Our target is uroporphyrin-III methyltransferase from Alicyclobacillus, or possibly one domain of it.

Target sequence: MTISIKRIYTPIDKTDGFRVLVDRLWPRGISKDNARLDMWAKELAPSTELRTWFHANTNEFAQFRERYRAELLSSEEARETMHQLERMAAAGPVTLLYSSRFEPENNASVLAELIQEKTFEPPCDDV

The site spans a strand, neighbouring loops and parts of helices, mixing aromatic and aliphatic side chains with charged ones. Facing it is a 64-residue minibinder with two helices joined by a loop.

Starting binder: PPQTPEEKMARFRAAARELIDDYFEEFERNGGRDAGYEQSEESNRLHREYIRLVNEAYDRVLAQ

Predicted structure:
């Protein structure tokens, strides 16, 4: 299973595979035709509140990571989409795209880690 | 013979490309660049429907 992260401004490569934007806002300075997205998964982006807080507290990545993971795990929509991306990544390369200049301390790195940990579960029946 | 996994993925990617093109057009028409719209429940509903369609396309093409 291969999940990669990449800034959306980095040139497209055939090894990118399924290209998924995981920001809530459309990146400035790039058209949809040039971005060549396969999917825009806005529900996987940090909430506007959390993103705004982190932009004002960039030295607090550990807290951002924990809060973002909690947001993802508490949202049924996000869990379903993470599971879908995991299944796609089993079938071929998936690349999560983001616009942030902060590397490696960004939303895409946290999301890729969570999906690869396989610690989330889609909803299932209780037994 | 049934399609290979690679052929199925190509069909799904083609469907996903159509769906994101349709979504982007609707998103822009509804004021996608305005900060108020991007946080609105209307924007959230549009996006949820788009994701539902992507997931349905995946199941139709790859989960069979």
């Amino acid at each position: 299973m291969t999940i990669s992260i990449k800034r959306i401004y980095t040139p497209i490569d055939k090894t990118d595979g399924f290209r998924v934007l995981v920001d809530r806002l459309w990146p400035r300075g790039i058209s949809k035709d040039n971005a060549r997205l396969d999917m825009w998964a806005k529900e996987l982006a940090p909430s506007t509140e959390l993103r705004t807080w982190f932009h004002a507290n960039t030295n607090e990545f550990a807290q951002f990571r924990e809060r973002y993971r909690a947001e993802l795990l508490s949202s049924e929509e996000a869990r379903e989409t993470m599971h879908q991306l995991e299944r796609m990544a089993a079938a071929g390369p998936v690349t999560l795209l983001y616009s942030s200049r902060f590397e490696p301390e960004n939303n895409a790195s946290v999301l890729a880690e969570l999906i690869q940990e396989k610690t989330f579960e889609p909803p299932c029946d209780d037994v | 013979p049934p399609q290979t996994p690679e052929e199925k993925m190509a069909r799904f990617r083609a469907a996903a490309r159509e769906l994101i093109d349709d979504y982007f057009e609707e998103f822009e028409r509804n004021g996608g660049r305005d900060a108020g719209y991007e946080q609105s429940e209307e924007s959230n509903r549009l996006h949820r429907e788009y994701i539902r369609l992507v997931n349905e396309a995946y199941d139709r093409v790859l989960a069979q």

Every structure and binding effect we discuss is a model's estimate, presumably reasonable but never measured. All mutations are in the binder, and each candidate is built from the running best and compared with it.

## Candidate 1

We begin with Ile20Glu/Gln39Pro, and predicted affinity is far lower. No reliable pose emerges. Ile20, on the first helix, rests against target Leu37, Met39 and Trp40, while Gln39 in the loop only grazes the target. Burying a charge in that greasy patch is the likelier problem, though proline may contribute.

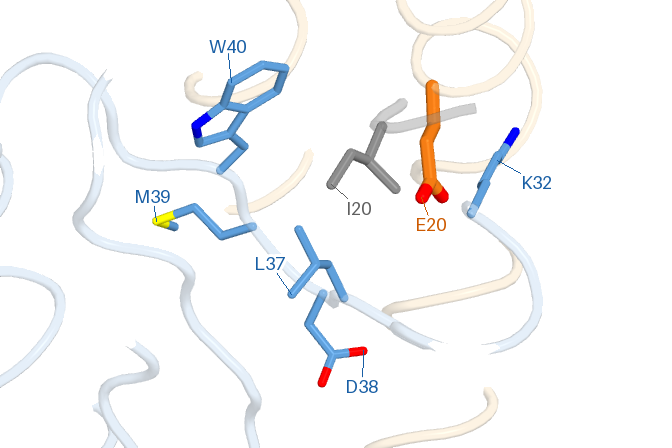
Ile20Glu near target Leu37, Met39 and Trp40, with the old side chain gray, the new one orange and target residues blue. Each close-up shows one of several predicted models, with close polar atoms joined by dashes; the description keeps to bonds found in a majority of the models.

## Candidate 2

Tyr58Ser/Ala63Ile ranks about the same, so we keep the starting design. On the second helix, Tyr58 lies against target Gln84, Arg87 and Met88, whereas serine just hydrogen-bonds to Gln84. New packing may compensate: Ile63 meets target Arg87, and binder Met9 and Leu62 reach target Met88.

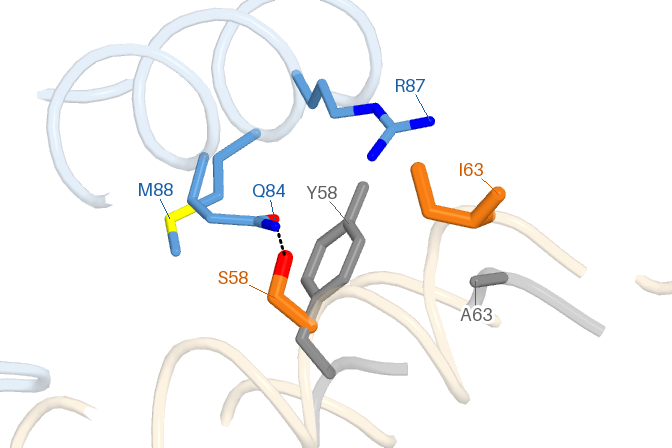
Tyr58Ser and Ala63Ile beside target Gln84, Arg87 and Met88.

## Candidate 3

With Phe12Tyr/Arg13Lys/Arg17Leu/Glu38Gln, the ranking hardly moves, and nothing is adopted. Tyr12 preserves the packing on target Phe18 and Met88. Lys13 and Leu17 touch target Asp38 but give up the arginines' polar bonds. In the loop, Gln38 bonds to the target backbone at Trp26, replacing a hydrogen bond to target Arg24.

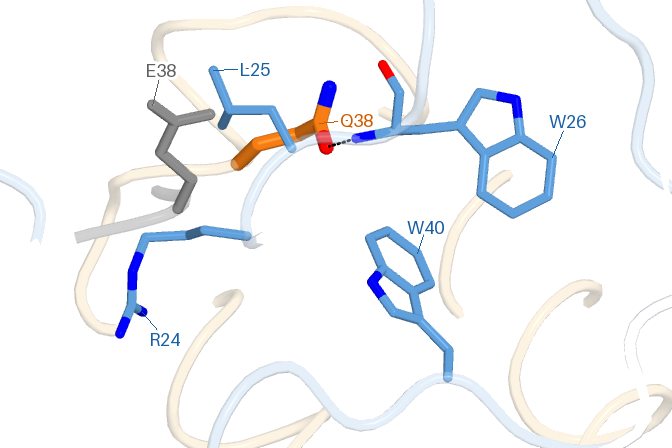
Glu38Gln near target Arg24, Leu25 and Trp26.

## Candidate 4

Phe24Tyr/Asn44Arg ranks higher and becomes the running best. Tyr24 stays against target Trp26 and Lys32 but leaves Trp40. Arg44 loses asparagine's hydrogen bond to target Arg24 and finds no lasting partner, while binder Glu38 now packs against that target arginine. These contacts don't readily explain the gain.

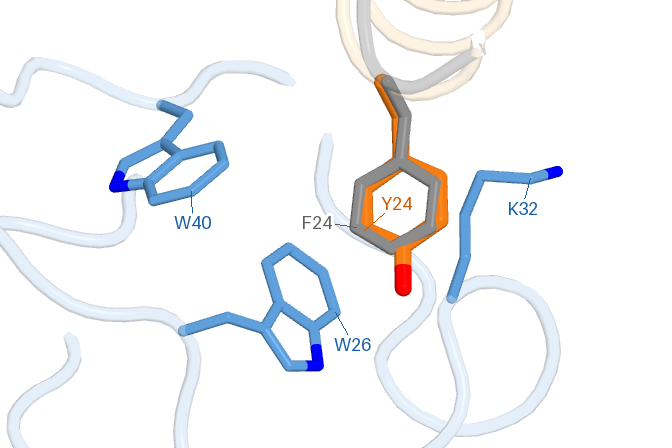
Phe24Tyr with target Trp26, Lys32 and Trp40.

## Candidate 5

Predicted affinity is much lower for Arg17Val/Ile20Thr/Glu38Gly/Tyr58Glu, and the model cannot place it convincingly. Arg17's salt bridge to target Asp38 becomes impossible, and packing side chains at the other positions turn smaller or more polar. Threonine plausibly covers the target's hydrophobic patch poorly, but we cannot apportion the loss.

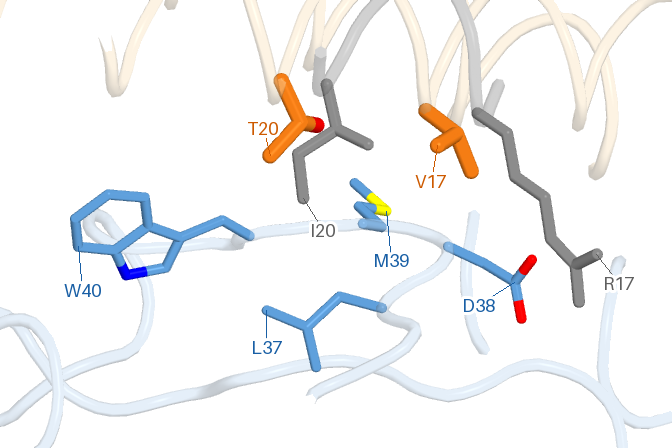
Ile20Thr and Arg17Val overlaid on the earlier pose, near target Leu37, Asp38, Met39 and Trp40.

## Candidate 6

Ile20Val/His47Phe/Ile51Leu/Asp59Glu also ranks far lower. The binder shifts, and none of the new residues holds a steady contact. Previously, His47 hydrogen-bonded to target Glu43 and the backbone of Lys42, Ile51 touched target Glu43, and Asp59 paired with target Arg87. Phenylalanine cannot supply histidine's bonds, and valine offers less packing surface than Ile20; both may matter.

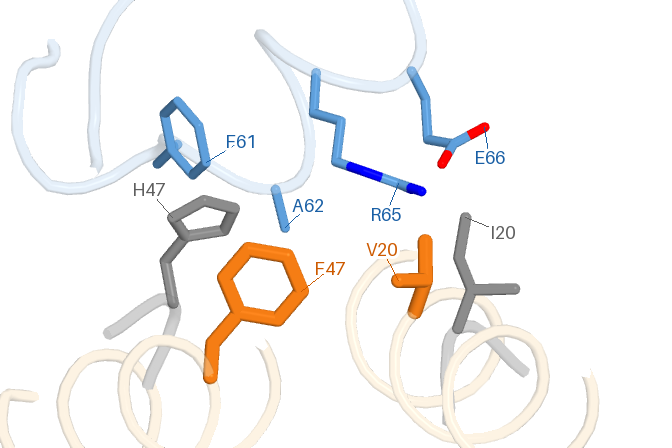
His47Phe and Ile20Val, with the old binder overlaid on the new pose, and target Phe61, Ala62, Arg65 and Glu66.

## Candidate 7

Next comes Asp21Gln/Tyr23Glu, with much lower predicted affinity. Gln21 turns the salt bridge with target Lys32 into a hydrogen bond. Glu23 still touches target Trp40, and forms a salt bridge to Lys42 where tyrosine hydrogen-bonded. Those exchanges look reasonable locally, but the binder moves and the first helix loses packing on target Phe18 and Met88, which may outweigh them.

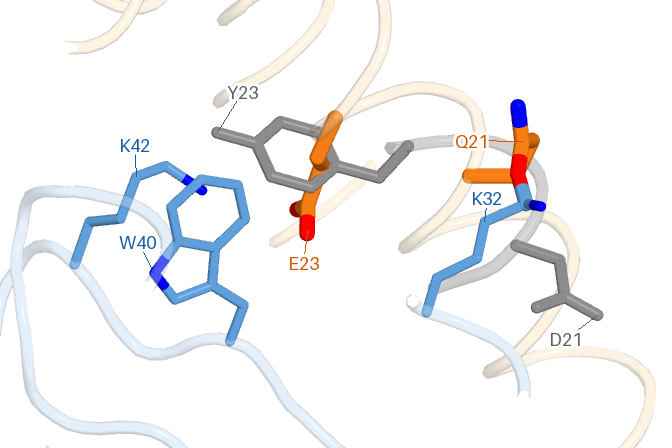
Tyr23Glu and Asp21Gln beside target Lys32, Trp40 and Lys42.

## Candidate 8

Asp21Glu/Ser43Thr/Arg48Ile/Asp59Thr ranks far below the running best. Positions 21, 48 and 59 lose their salt bridges to target Lys32, Glu77 and Arg87, respectively; Ser43 had only brushed the target. Binder Arg44 picks up target Glu77, but the pose shifts and packing on target Phe18 is lost again. The original charge pairs may help hold the helices in register.

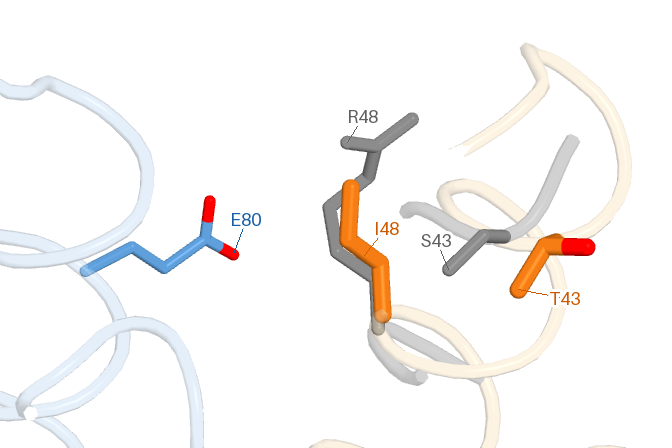
Arg48Ile and Ser43Thr, with the old binder overlaid on the new pose, and target Glu80.

## Candidate 9

For Ala16Arg/Phe27Gly/Asn55Leu/Tyr58Thr, the ranking is far lower, with no dependable pose. Ala16 sits against target Phe18, where arginine may not fit. Glycine removes the ring that covered target Trp26 and Trp40, and tends to weaken helices. The remaining mutations alter residues that touched target Gln84, so several causes are possible.

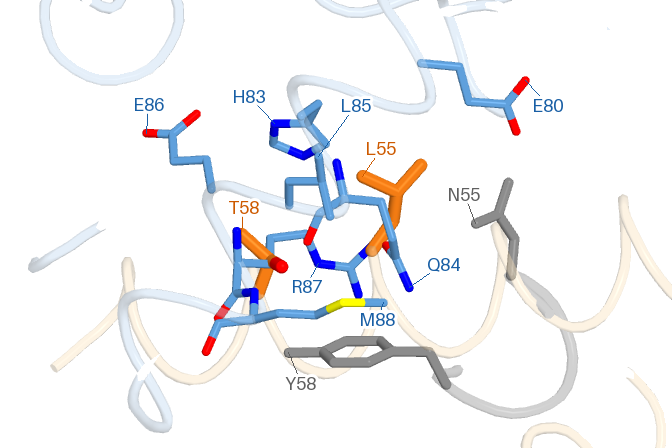
Tyr58Thr and Asn55Leu overlaid on the earlier pose, near target Gln84, Arg87 and Met88.

## Candidate 10

Phe12Lys/Arg33Asn/Glu38Asp/Tyr50Leu has far lower predicted affinity, and its placement is uncertain. Lysine brings charge where Phe12 met target Phe18 and Met88. Loop residues 33 and 38, both formerly against target Leu25, become shorter. Leucine also lacks the hydroxyl with which Tyr50 bonds to the target backbone at Trp40. Any of these could contribute.

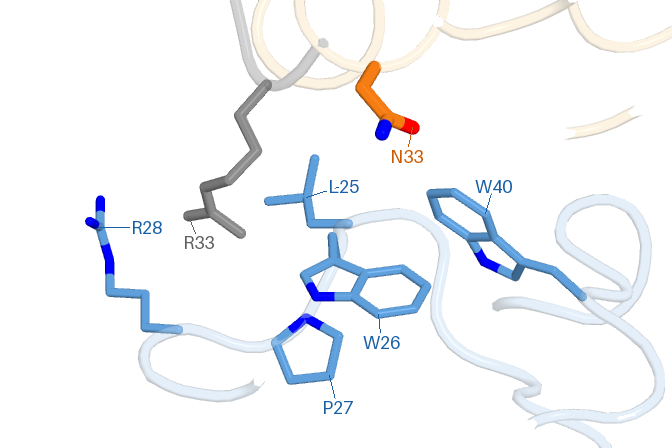
Arg33Asn overlaid on the earlier pose, near target Leu25, Trp26 and Arg28.

## Candidate 11

Arg33Glu/Gln39Arg/His47Ala/Ala63Gly ranks much lower and yields no trustworthy complex. Gln39 and Ala63 were peripheral, so suspicion falls on the others. Arg33 bonded to the target backbone at Trp26, which glutamate is ill suited to do, even if its charge might suit nearby target Arg28. Alanine strips away His47's packing and hydrogen bonding.

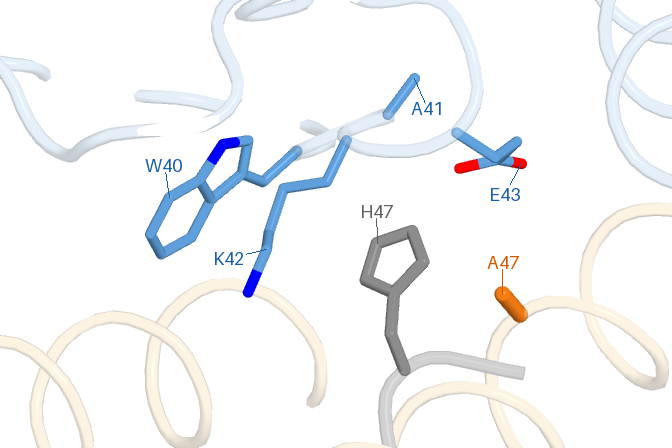
His47Ala overlaid on the earlier pose, beside target Ala41, Lys42 and Glu43.

## Candidate 12

With just His47Leu/Ile51Met, predicted affinity is again far lower, and no clear pose survives. Both original residues touched target Glu43. Phenylalanine, alanine and leucine at position 47 all lack hydrogen-bonding side chains, and all accompany large losses. That suggests histidine's polar ring matters, although it never changes alone.

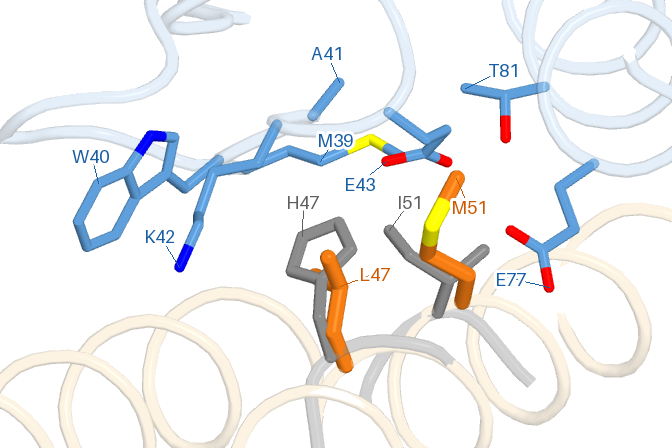
His47Leu and Ile51Met overlaid on the earlier pose, near target Met39, Lys42 and Glu43.

## Candidate 13

Tyr24Met/Tyr58His leaves predicted affinity essentially unchanged, so the running best stands. Methionine keeps contact with target Trp26 and Lys32 and also reaches Trp40. His58 hydrogen-bonds to target Gln84 while packing against Arg87 and Met88. Apparently neither position needs tyrosine specifically.

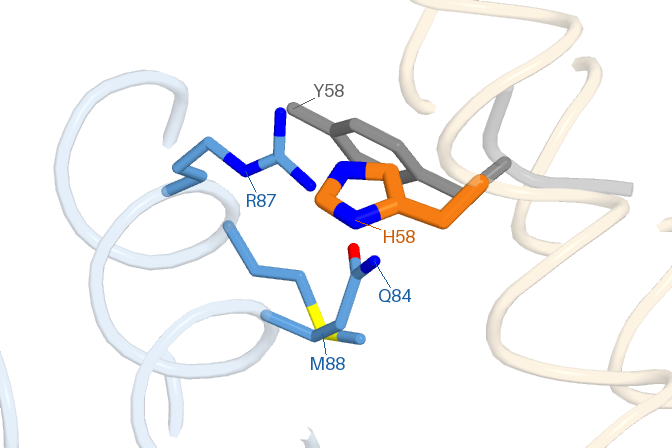
Tyr58His beside target Gln84, Arg87 and Met88.

## Candidate 14

Arg13Lys/Arg17Gln/Tyr50Val/Tyr58Phe ranks far lower, without a credible pose. Both arginines formed salt bridges with target Asp38, and Tyr58 lay against target Met88. Since Lys13 and an uncharged residue 17 were tolerated in candidate 3, and Phe58 keeps a ring, a likelier cause is losing Tyr50's bond to the target backbone at Trp40.

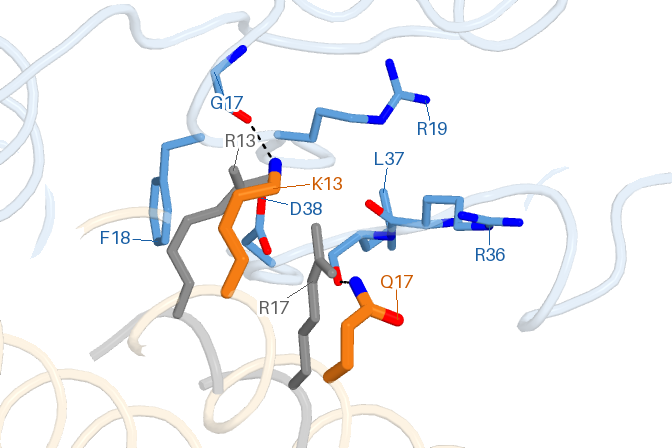
Arg13Lys and Arg17Gln near target Gly17, Phe18 and Asp38.

## Candidate 15

Predicted affinity is much lower with Phe12Gly/Ala16Asp/Asn55Gln/Tyr58Met, whose docking is unresolved. Glycine removes a ring from target Phe18 and Met88, and aspartate puts a charge beside that same Phe18. This seems more disruptive than the two changes facing target Gln84, though we cannot separate their effects.

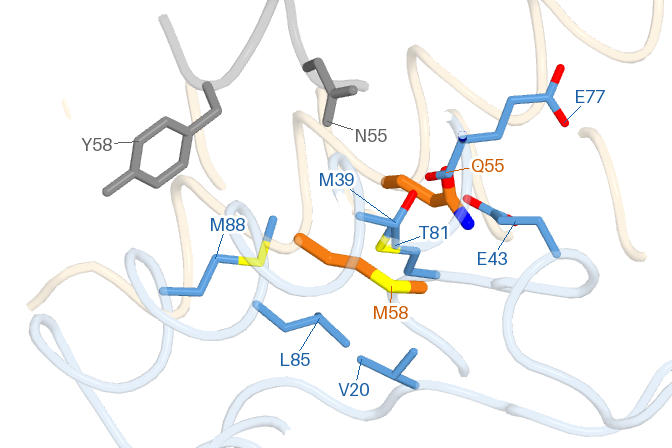
Tyr58Met and Asn55Gln overlaid on the earlier pose, near target Thr81, Leu85 and Met88.

## Candidate 16

Ile20Phe/Ser43Asp/Asn55Ala/Tyr58Phe ranks higher and becomes the running best. Phe20 keeps target Leu37 and Trp40, leaves Met39, and reaches Trp26 and Lys32. Asp43 forms a salt bridge with target Lys42, which serine only skimmed. Ala55 retreats from target Gln84, while Phe58 preserves tyrosine's packing. Binder His47 trades its bond to target Glu43 for one to the Trp40 backbone. The larger hydrophobe and new charge pair plausibly help, but neither is tested alone.

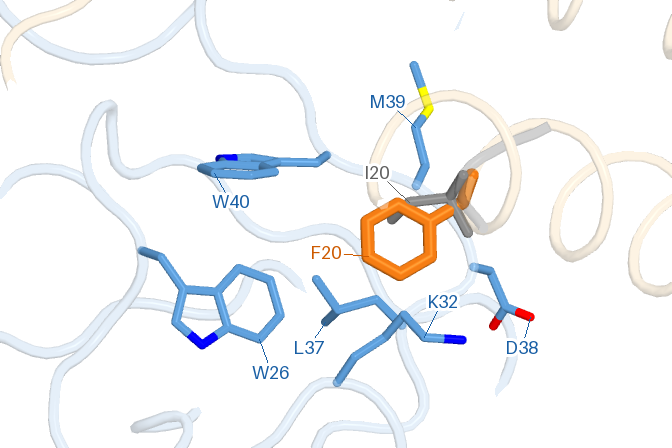
Ile20Phe among target Trp26, Lys32, Leu37 and Trp40.

## What the target wants

The best design overall is candidate 16, carrying Ile20Phe/Phe24Tyr/Ser43Asp/Asn44Arg/Asn55Ala/Tyr58Phe. It ranks far above the start, with a confidently modelled interface.

Final binder: PPQTPEEKMARFRAAARELFDDYYEEFERNGGRDAGYEQSEEDRRLHREYIRLVAEAFDRVLAQ

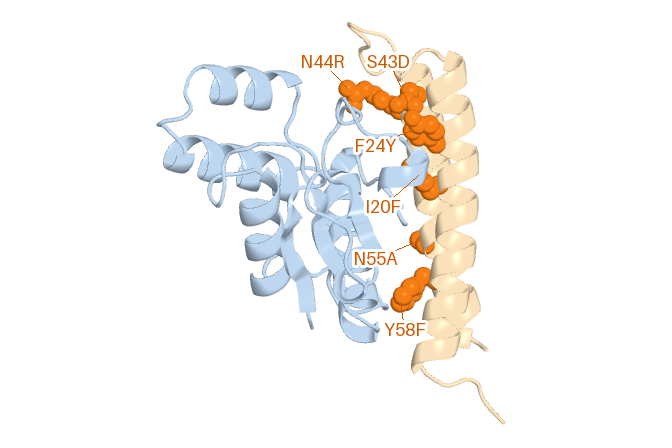
The final complex, with the target pale blue, the binder pale orange and side chains that differ from the start as orange spheres.

Because the mutations come in groups, lessons about single positions are inferences. On the first helix, the predictions favor an aromatic residue at 12 and a small one at 16 against target Phe18. They favor a large hydrophobe at 20, with Tyr23, Phe27 and tyrosine or methionine at 24 covering the region around target Trp26 and Trp40.

On the second helix, they favor His47 and Tyr50, which hydrogen-bond to the target backbone. Position 58 is more forgiving, with phenylalanine, tyrosine, histidine and serine all appearing in candidates that hold or improve their rank.

Around this core, the best-ranked design uses complementary charges: binder Arg13 and Arg17 with target Asp38, binder Asp21 with target Lys32, binder Asp43 with target Lys42, binder Arg48 with target Glu77, and binder Asp59 with target Arg87.

The predictions argue against charge at 12, 16 or 20, shrinking the side chains at 12, 20 or 27, replacing Asp21, and removing the hydrogen-bonding groups at 47 and 50.